The target was a DUF4440 domain-containing protein from Pseudohongiella, possibly a single domain of it.

Target sequence: MFESVVMLEIELHDPSVRRNIARLEELLHDDFIEIGRSGAIYDKQQVMSLLMSAAPVDVVSQDYVEHLAGDDLMLITYRSAHVDSEGVLTNFARRSSLWQQSGSGWRLRFHQGTPTDAFDKNKT

Starting nanobody, numbered sequentially like the target: EVQLVESGGGQVETGGSLRLSCQASGSVSSIKYLAWFRQRPGKEREFVATISVSTGFTTYGSSVKGRFTISRDNAKSTVYLQMNSLKPEDTAVYYCYALLTGGYSWGQGTQVTVSS

The predicted pose of the binder on its target:
Amino acid sequence: MFESVVMLEIELHDPSVRRNIARLEELLHDDFIEIGRSGAIYDKQQVMSLLMSAAPVDVVSQDYVEHLAGDDLMLITYRSAHVDSEGVLTNFARRSSLWQQSGSGWRLRFHQGTPTDAFDKNKT
Amino acid sequence: EVQLVESGGGQVETGGSLRLSCQASGSVSSIKYLAWFRQRPGKEREFVATISVSTGFTTYGSSVKGRFTISRDNAKSTVYLQMNSLKPEDTAVYYCYALLTGGYSWGQGTQVTVSS
């Protein structure tokens, strides 16, 4: 039974993983590119530097859809937000991630966030 | 290190409900997230729901949102999937999954069959 890219994506939202350089090296592809909600572009080293220097952020995510793109490629899409200390959601985005299987594991190859309308946490 | 055993599968008619259970044992203190996945006939395994052990936050796949609810009993190391308004498309083997501090674990699966 192989690792799930949805669970790997959720793992990357965990503040303890975001401060773990060794785990980030394992999860991010060497050629990783991210386009943030602002339109700024980051490579792997820049993203790792930002995560190590930034204050921890609580991330919530929902509405995951998996799109098989090839034998070794999985595209996932989902919605995310940040949660403040009072439980208020901000920074709403639709997210896309391309995961590429290499050797014995999956590595995040591309991530993009796009601002979106607010949604309610756990509304279903 | 962590063993997961699912139960509660079976046959039910369209519109019906089922509750799946997954009992975790072993090094249960290492569990960070508990989740359900399913594999429909002829399809790849797909994400259904997850719950964070530390925060209780839940996340659902879009195909089950509003119909399925994941929950956890902290004292029993058990995760549940309440499935309501079942459709024939929900017919699948349902798998329990645990993300651990140093790895992951899968259950063996339980069959759910939704008849028209």
């Amino acid at each position: 039974m192989f690792e799930s890219v949805v669970m790997l994506e959720i793992e990357l939202h965990d503040p303890s993983v975001r401060r773990n350089i060794a785990r980030l090296e394992e999860l991010l592809h060497d050629d990783f590119i991210e386009i943030g909600r602002s339109g700024a572009i980051y490579d792997k080293q820049q993203v790792m530097s930002l995560l190590m220097s930034a204050a921890p952020v609580d991330v919530v995510s929902q509405d995951y859809v998996e799109h098989l793109a090839g034998d070794d490629l999985m595209l996932i899409t989902y919605r995310s937000a940040h949660v403040d200390s009072e439980g208020v959601l901000t920074n709403f985005a639709r997210r896309s991630s391309l995961w590429q299987q290499s050797g014995s594991g999956w590595r995040l190859r591309f991530h993009q966030g796009t601002p979106t309308d607010a949604f309610d946490k756990n509304k279903t | 290190e962590v063993q997961l055993v699912e139960s509660g599968g079976g046959q039910v008619e369209t519109g019906g409900s089922l509750r799946l259970s997954c009992q975790a044992s072993g090094s249960v203190s290492s569990i960070k997230y508990l989740a359900w996945f399913r594999q429909r006939p002829g399809k790849e395994r797909e994400f259904v729901a997850t719950i964070s052990v530390s925060t209780g936050f839940t996340t659902y796949g879009s195909s089950v949102k509003g119909r399925f609810t994941i929950s956890r009993d902290n004292a029993k190391s058990t995760v549940y999937l309440q499935m309501n308004s079942l459709k024939p498309e929900d017919t699948a083997v349902y798998y329990c999954y645990a993300l651990l501090t140093g790895g992951y674990s899968w259950g063996q699966g339980t069959q759910v069959t939704v008849s028209s």

All structures and changes in binding were computed from modelled interfaces, and none was measured.

The first design made the edits T50M, T58L and L99Y to the starting nanobody, the initial parent. T50 had rested against target M7, T58 had hydrogen-bonded to target N122, and L99 had touched target M7 and E11. Binding with these edits was predicted to worsen. The complex could not be modelled reliably. Larger side chains may have crowded M7, and leucine cannot form a side-chain hydrogen bond.

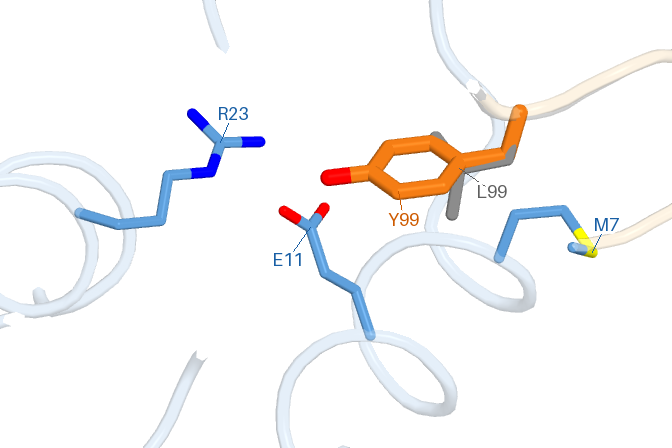
L99Y on the parent's pose near target M7, E11 and R23, with the old side chain gray, the new one orange and target residues blue. The close-ups each come from a single predicted structure, whose polar contacts are dashed; a bond that most other predictions lack is treated as absent in the text.

The second design paired Y33K with T50I. Y33, in CDR1, had lain against target M7 and I10, and T50, in CDR2, against M7. Applied to this binder, the pair was predicted to be detrimental to binding. No dependable pose emerged. A charged lysine probably suited this nonpolar helix face poorly, and isoleucine added bulk beside it.

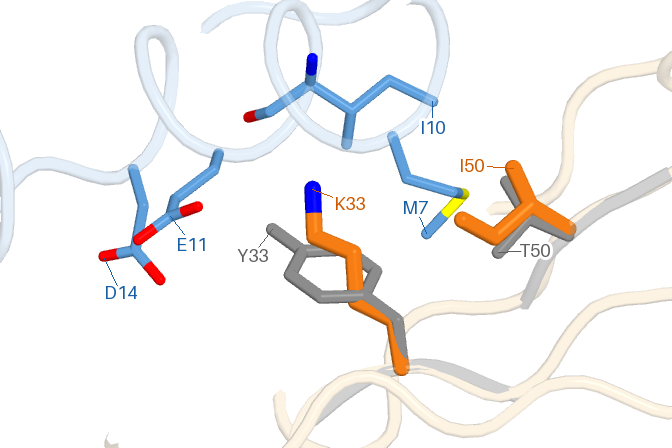
Y33K and T50I on the parent's pose, with target M7, I10, E11 and D14.

The third design combined T59Y and L99G. T59, in CDR2, had hydrogen-bonded to the backbone of target S61 and touched Q62 and Y64, while L99, in CDR3, had met target M7 and E11. The variant's modelled grip was tighter than before, and it became the parent. Y59 reached target I10 and hydrogen-bonded to S61, including its backbone, while G99 made no lasting contact.

The pose also shifted. Binder F47 gained target I10, and binder R45 formed a salt bridge with target E66, although binder K32 approached the similarly charged target R23. Binder Y33, F57 and T58 lost their contacts with target I10, V60 and N122, respectively. Better coverage of I10 may have helped, as may the room freed at position 99.

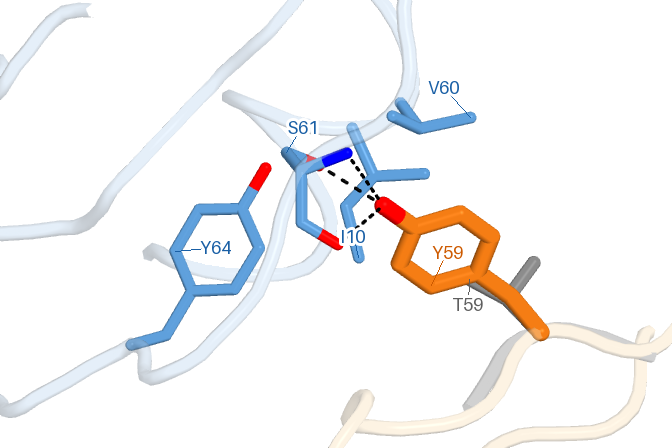
T59Y, with the old binder overlaid on the new pose, beside target I10, V60, S61 and Y64.

Y33D and Y97N came next. Both tyrosines had touched target M7, and Y97, in CDR3, had also lain against target S4 and hydrogen-bonded to its backbone. Binding with these edits was predicted to worsen sharply. The binder's placement was uncertain, plausibly because short polar side chains could not cover the methionine as the rings had.

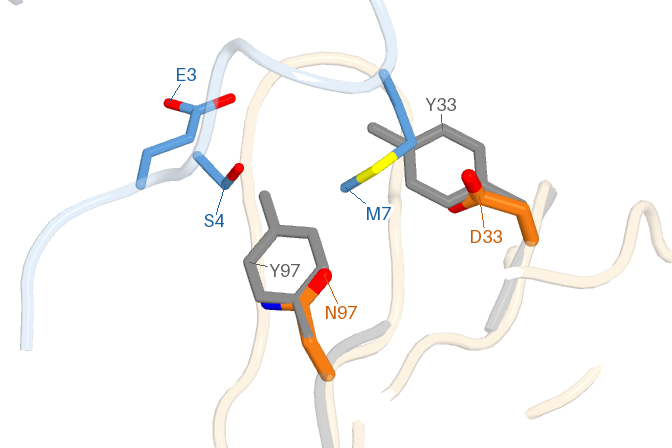
Y33D and Y97N on the parent's pose, with target E3, S4 and M7.

The fifth design carried Y97L and Y104R. Y97 had engaged target S4 and M7, and Y104, also in CDR3, had rested on target F2 and E3. The pair was predicted to be highly detrimental to binding, and no reliable pose was found. Leucine lacked the hydroxyl to bond with S4, and any attraction between arginine and E3 apparently did not compensate for the lost rings.

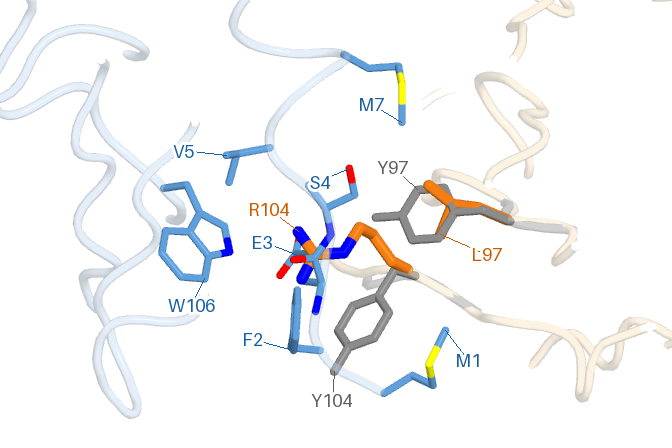
Y97L and Y104R on the parent's pose, with target M1, F2, E3, S4, V5, M7 and W106.

T50L and Y104F altered the residues touching target M7 and target F2 and E3, respectively. This variant's computed grip was much looser than the parent's, and its pose was unresolved. Phenylalanine preserved the ring, so crowding at position 50 was a plausible cause, but the missing hydroxyl could also have mattered.

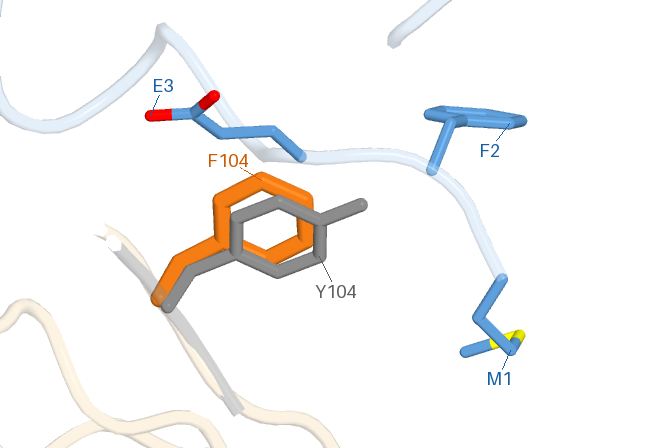
Y104F on the parent's pose, with target M1, F2 and E3.

The seventh design joined Y33D, at a contact with target M7, to Y104S, at the contact with target F2 and E3. Binding was predicted to worsen markedly, with no trustworthy model of the complex. Serine retained a hydroxyl but probably lacked tyrosine's reach, and aspartate placed a charge beside the nonpolar M7.

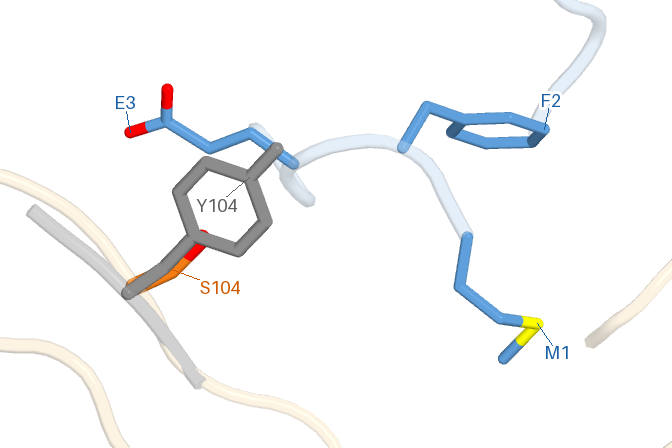
Y104S on the parent's pose, with target M1, F2 and E3.

Y97H and Y104D replaced the tyrosine on target S4 and M7 and the one on target F2 and E3. Applied to the parent, they were predicted to be strongly detrimental. The binder had no well-defined position. Histidine may have been too short to reach the S4 backbone, and aspartate could have repelled E3.

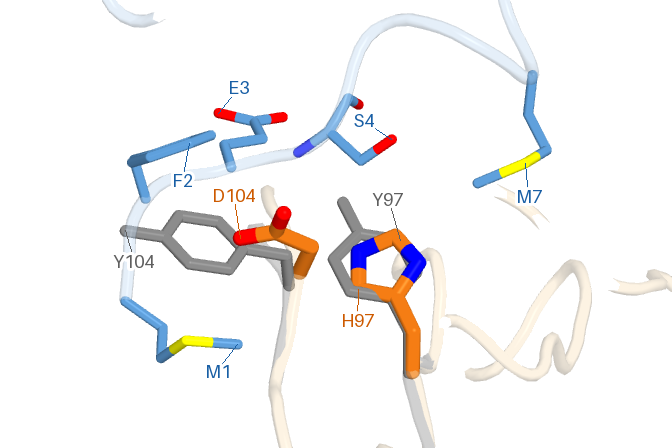
Y97H and Y104D on the parent's pose, with target M1, F2, E3, S4 and M7.

The ninth design combined Y33V with Y104R, where the tyrosines had met target M7 and target F2 and E3, respectively. Its predicted grip was far looser than before, and the pose remained in doubt. Valine is nonpolar but small, which suggested that hydrophobicity alone might not suffice at position 33, although arginine could equally have caused the loss.

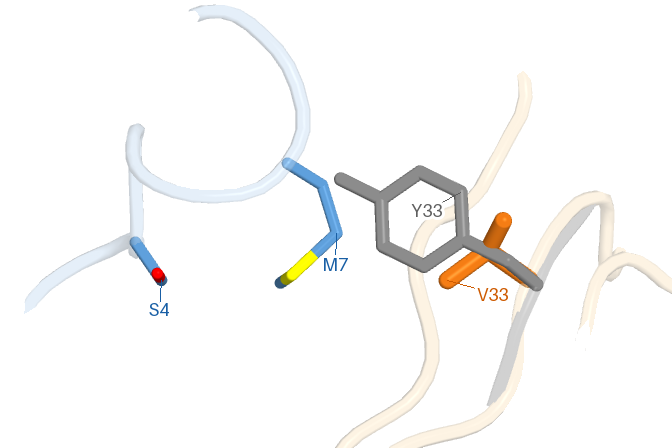
Y33V on the parent's pose, with target S4 and M7.

Y97W and Y104H exchanged the rings on target S4 and M7 and on target F2 and E3 for other aromatics. Binding with these edits was computed to worsen greatly. No credible pose resulted, suggesting that at least one site depended on tyrosine's particular shape or hydroxyl.

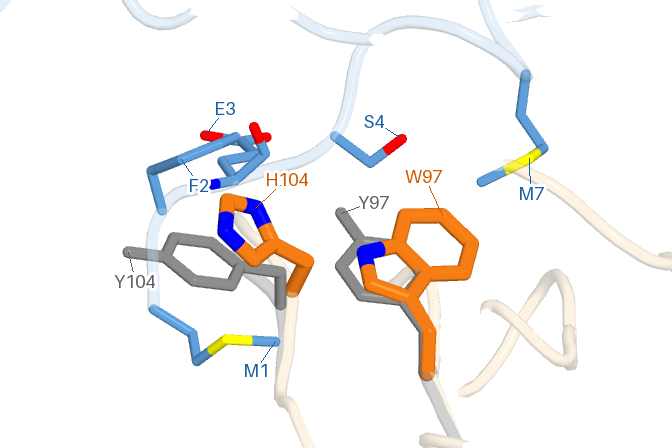
Y97W and Y104H on the parent's pose, with target M1, F2, E3, S4 and M7.

The eleventh design introduced Y33R, next to target M7, and Y104F, next to target F2 and E3. The combination was predicted to be very detrimental, and the complex was again poorly defined. Arginine may have been a poor partner for methionine, but Y104F had also appeared in an earlier unfavorable design and could not be cleared.

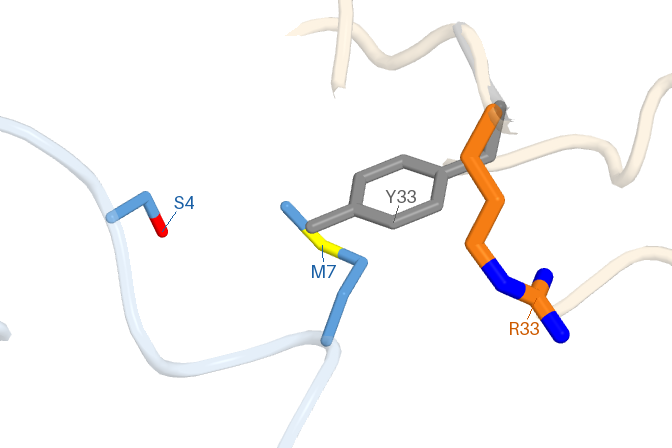
Y33R on the parent's pose, with target S4 and M7.

T55S and Y59L both lay in CDR2. T55 had made no persistent contact, whereas Y59 had touched target I10 and hydrogen-bonded to S61. The variant's modelled grip was tighter than before, and both edits were carried forward. S55 stayed clear of the target, and L59 nestled against I10 and S61 without the hydrogen bonds. Binder K65 gained contact with target N122, while binder S62 lost a hydrogen bond to target Q62. Nonpolar fit at position 59 therefore seemed more important than hydrogen bonding, although T55S may have contributed.

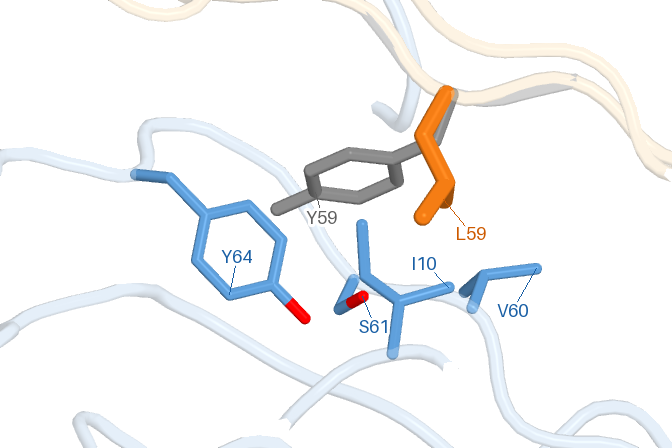
Y59L, with the old binder overlaid on the new pose, beside target I10, V60, S61 and Y64.

The thirteenth design paired Y33L with S54Q. In this parent, Y33 had touched target M7, E11 and D14 and hydrogen-bonded to D14, while S54 had no stable partner. Binding was predicted to worsen substantially, and no reliable pose was obtained. Loss of the ring and its hydroxyl was the likelier cause, since position 54 had no contact to lose.

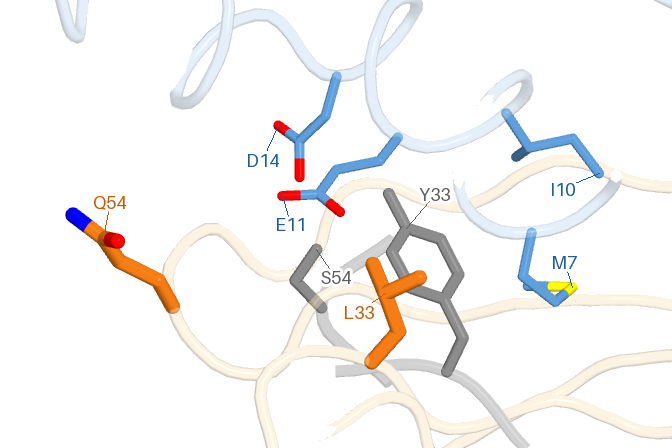
Y33L and S54Q with target M7, I10, E11 and D14.

Y33H and L59T changed the tyrosine spanning target M7, E11 and D14 and the leucine on target I10 and S61. Applied to this binder, they were predicted to be highly detrimental. H33 touched M7 and I10 but not the acidic residues, and binder K32 lost a salt bridge with target E11. T59 left I10, instead hydrogen-bonding to the S61 backbone and touching target Q62 and Y64. That bond apparently did not offset the shorter reach of both side chains.

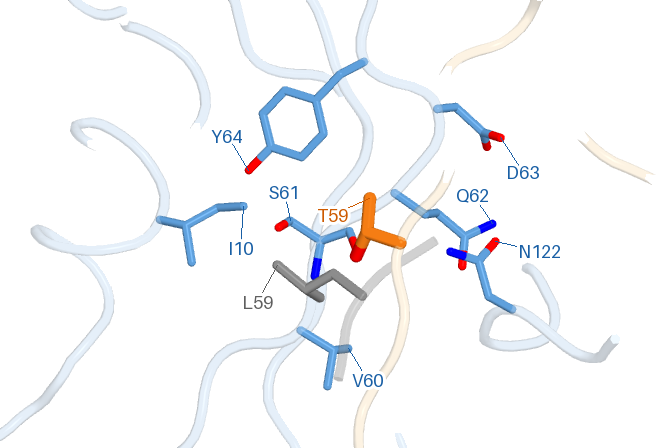
L59T with target I10, V60, S61, Q62, D63, Y64 and N122.

The fifteenth design carried Y33M and Y97I. Both tyrosines had flanked target M7, with Y33 hydrogen-bonding to target D14 and Y97 to the target S4 backbone. The expected grip was much looser than before, and the binder could not be placed with confidence. The replacements were nonpolar, but probably could not stand in for flat rings with polar tips.

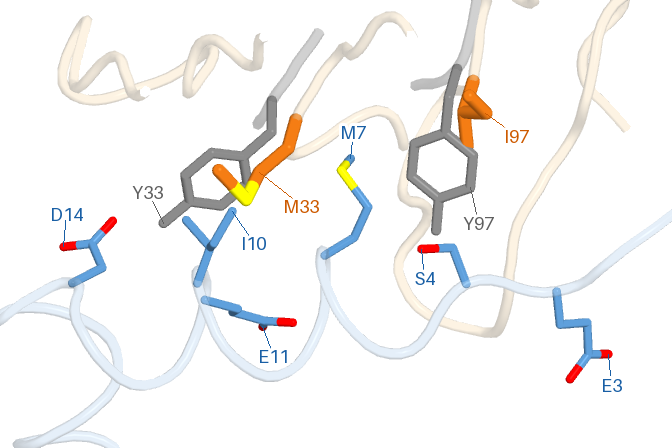
Y33M and Y97I with target E3, S4, M7, I10, E11 and D14.

S54E, F57Q and L59I were made together in CDR2. S54 had no regular contact, F57 had touched target I10, and L59 had touched target I10 and S61. Binding with these edits was predicted to improve greatly, and this design became the parent. Q57 hydrogen-bonded to the backbone of target V59, and I59 sat against target I10 and Y64. E54 lay near target D14, a pairing of like charges that was unlikely to help.

In the binder's framework, F47 gained a backbone hydrogen bond to target E66, and Y60 gained one to target D63 along with contact with T124. Binder K32 and Y33 lost target E11, and binder Y97 no longer lay against target S4. The branched isoleucine and polar glutamine may have seated the binder better along the target's strand, though no edit could be credited alone.

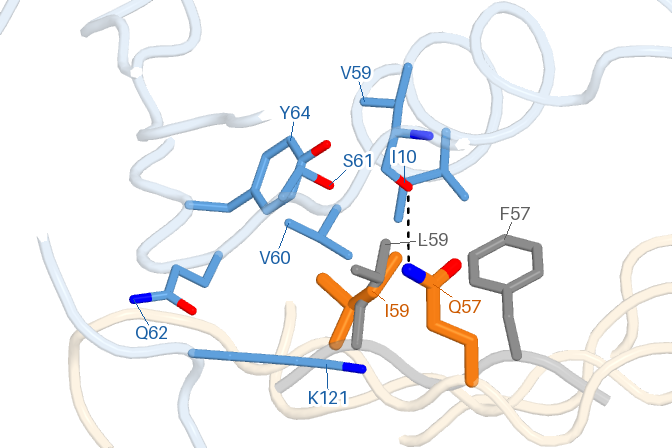
L59I and F57Q with target I10, V59, V60, S61, Q62, Y64 and K121.

Y97M and Y104R replaced the tyrosines on target M7 and on target F2 and E3. The pair was predicted to be strongly detrimental and gave no dependable pose. Flexible side chains presumably supported the target's N-terminal region less well than rigid rings.

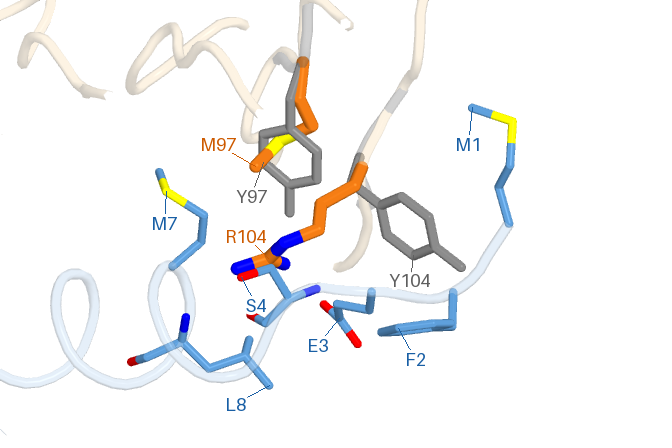
Y97M and Y104R on the parent's pose, with target M1, F2, E3, S4, M7 and L8.

The eighteenth design combined I59T, at the contact with target I10 and Y64, with Y104W, at the contact with target F2 and E3. Its modelled grip was far looser than before. Both new residues kept those partners, and W104 added a hydrogen bond to the backbone of target M1, but binder Y60 lost contact with target T124 and binder G66 lost a backbone hydrogen bond to it. The local contacts did not explain so large a loss, although threonine offered less nonpolar surface.

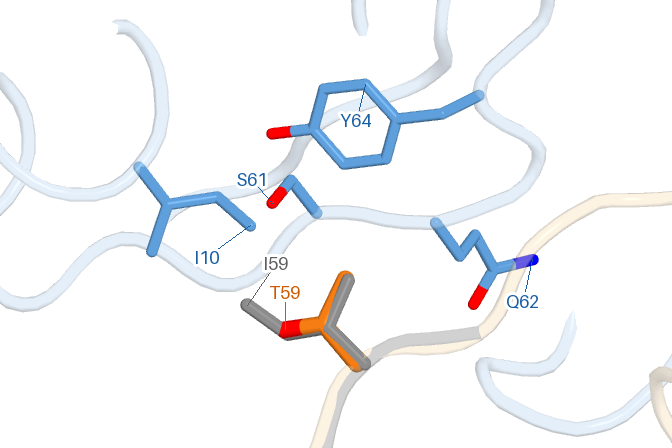
I59T with target I10, S61, Q62 and Y64.

The best design overall was the sixteenth, which differed from the start by S54E, T55S, F57Q, T59I and L99G. Its predicted binding was far better than the starting nanobody's, and its interface was modelled with moderate confidence.

Final sequence: EVQLVESGGGQVETGGSLRLSCQASGSVSSIKYLAWFRQRPGKEREFVATISVESGQTIYGSSVKGRFTISRDNAKSTVYLQMNSLKPEDTAVYYCYAGLTGGYSWGQGTQVTVSS

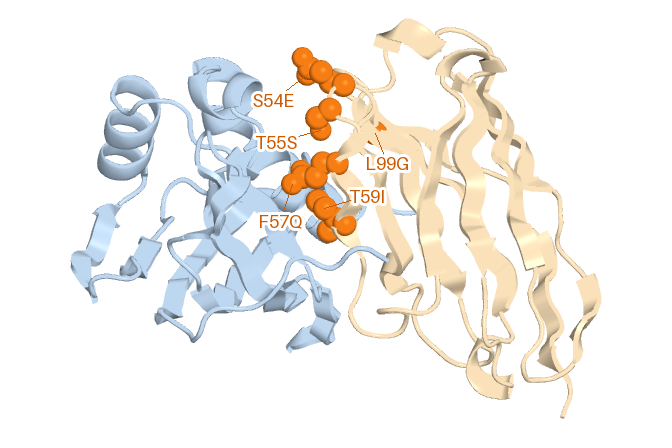
The final complex, with the target pale blue, the binder pale orange and the side chains that differ from the start as orange spheres.

The predictions favored a binder that enclosed target M7 with Y33, A35, F37, F47, T50 and Y97, and covered the target's first three residues with R45, Y95, Y104 and W106. At binder position 59 they favored a nonpolar side chain reaching target I10, with isoleucine, which also met Y64, in the best design. Hydrogen bonds from binder Q57, Y60, S62 and F47 lined the target strand from V59 to E66, supported by a salt bridge between binder K65 and target D63. A side chain at binder position 99 appeared dispensable.

The predictions disfavored replacing the binder's tyrosines at 33, 97 and 104, even with other aromatics, as well as enlarging T50 or returning position 59 to threonine. Because every design changed more than one residue, these preferences were inferred from recurring patterns rather than isolated edits.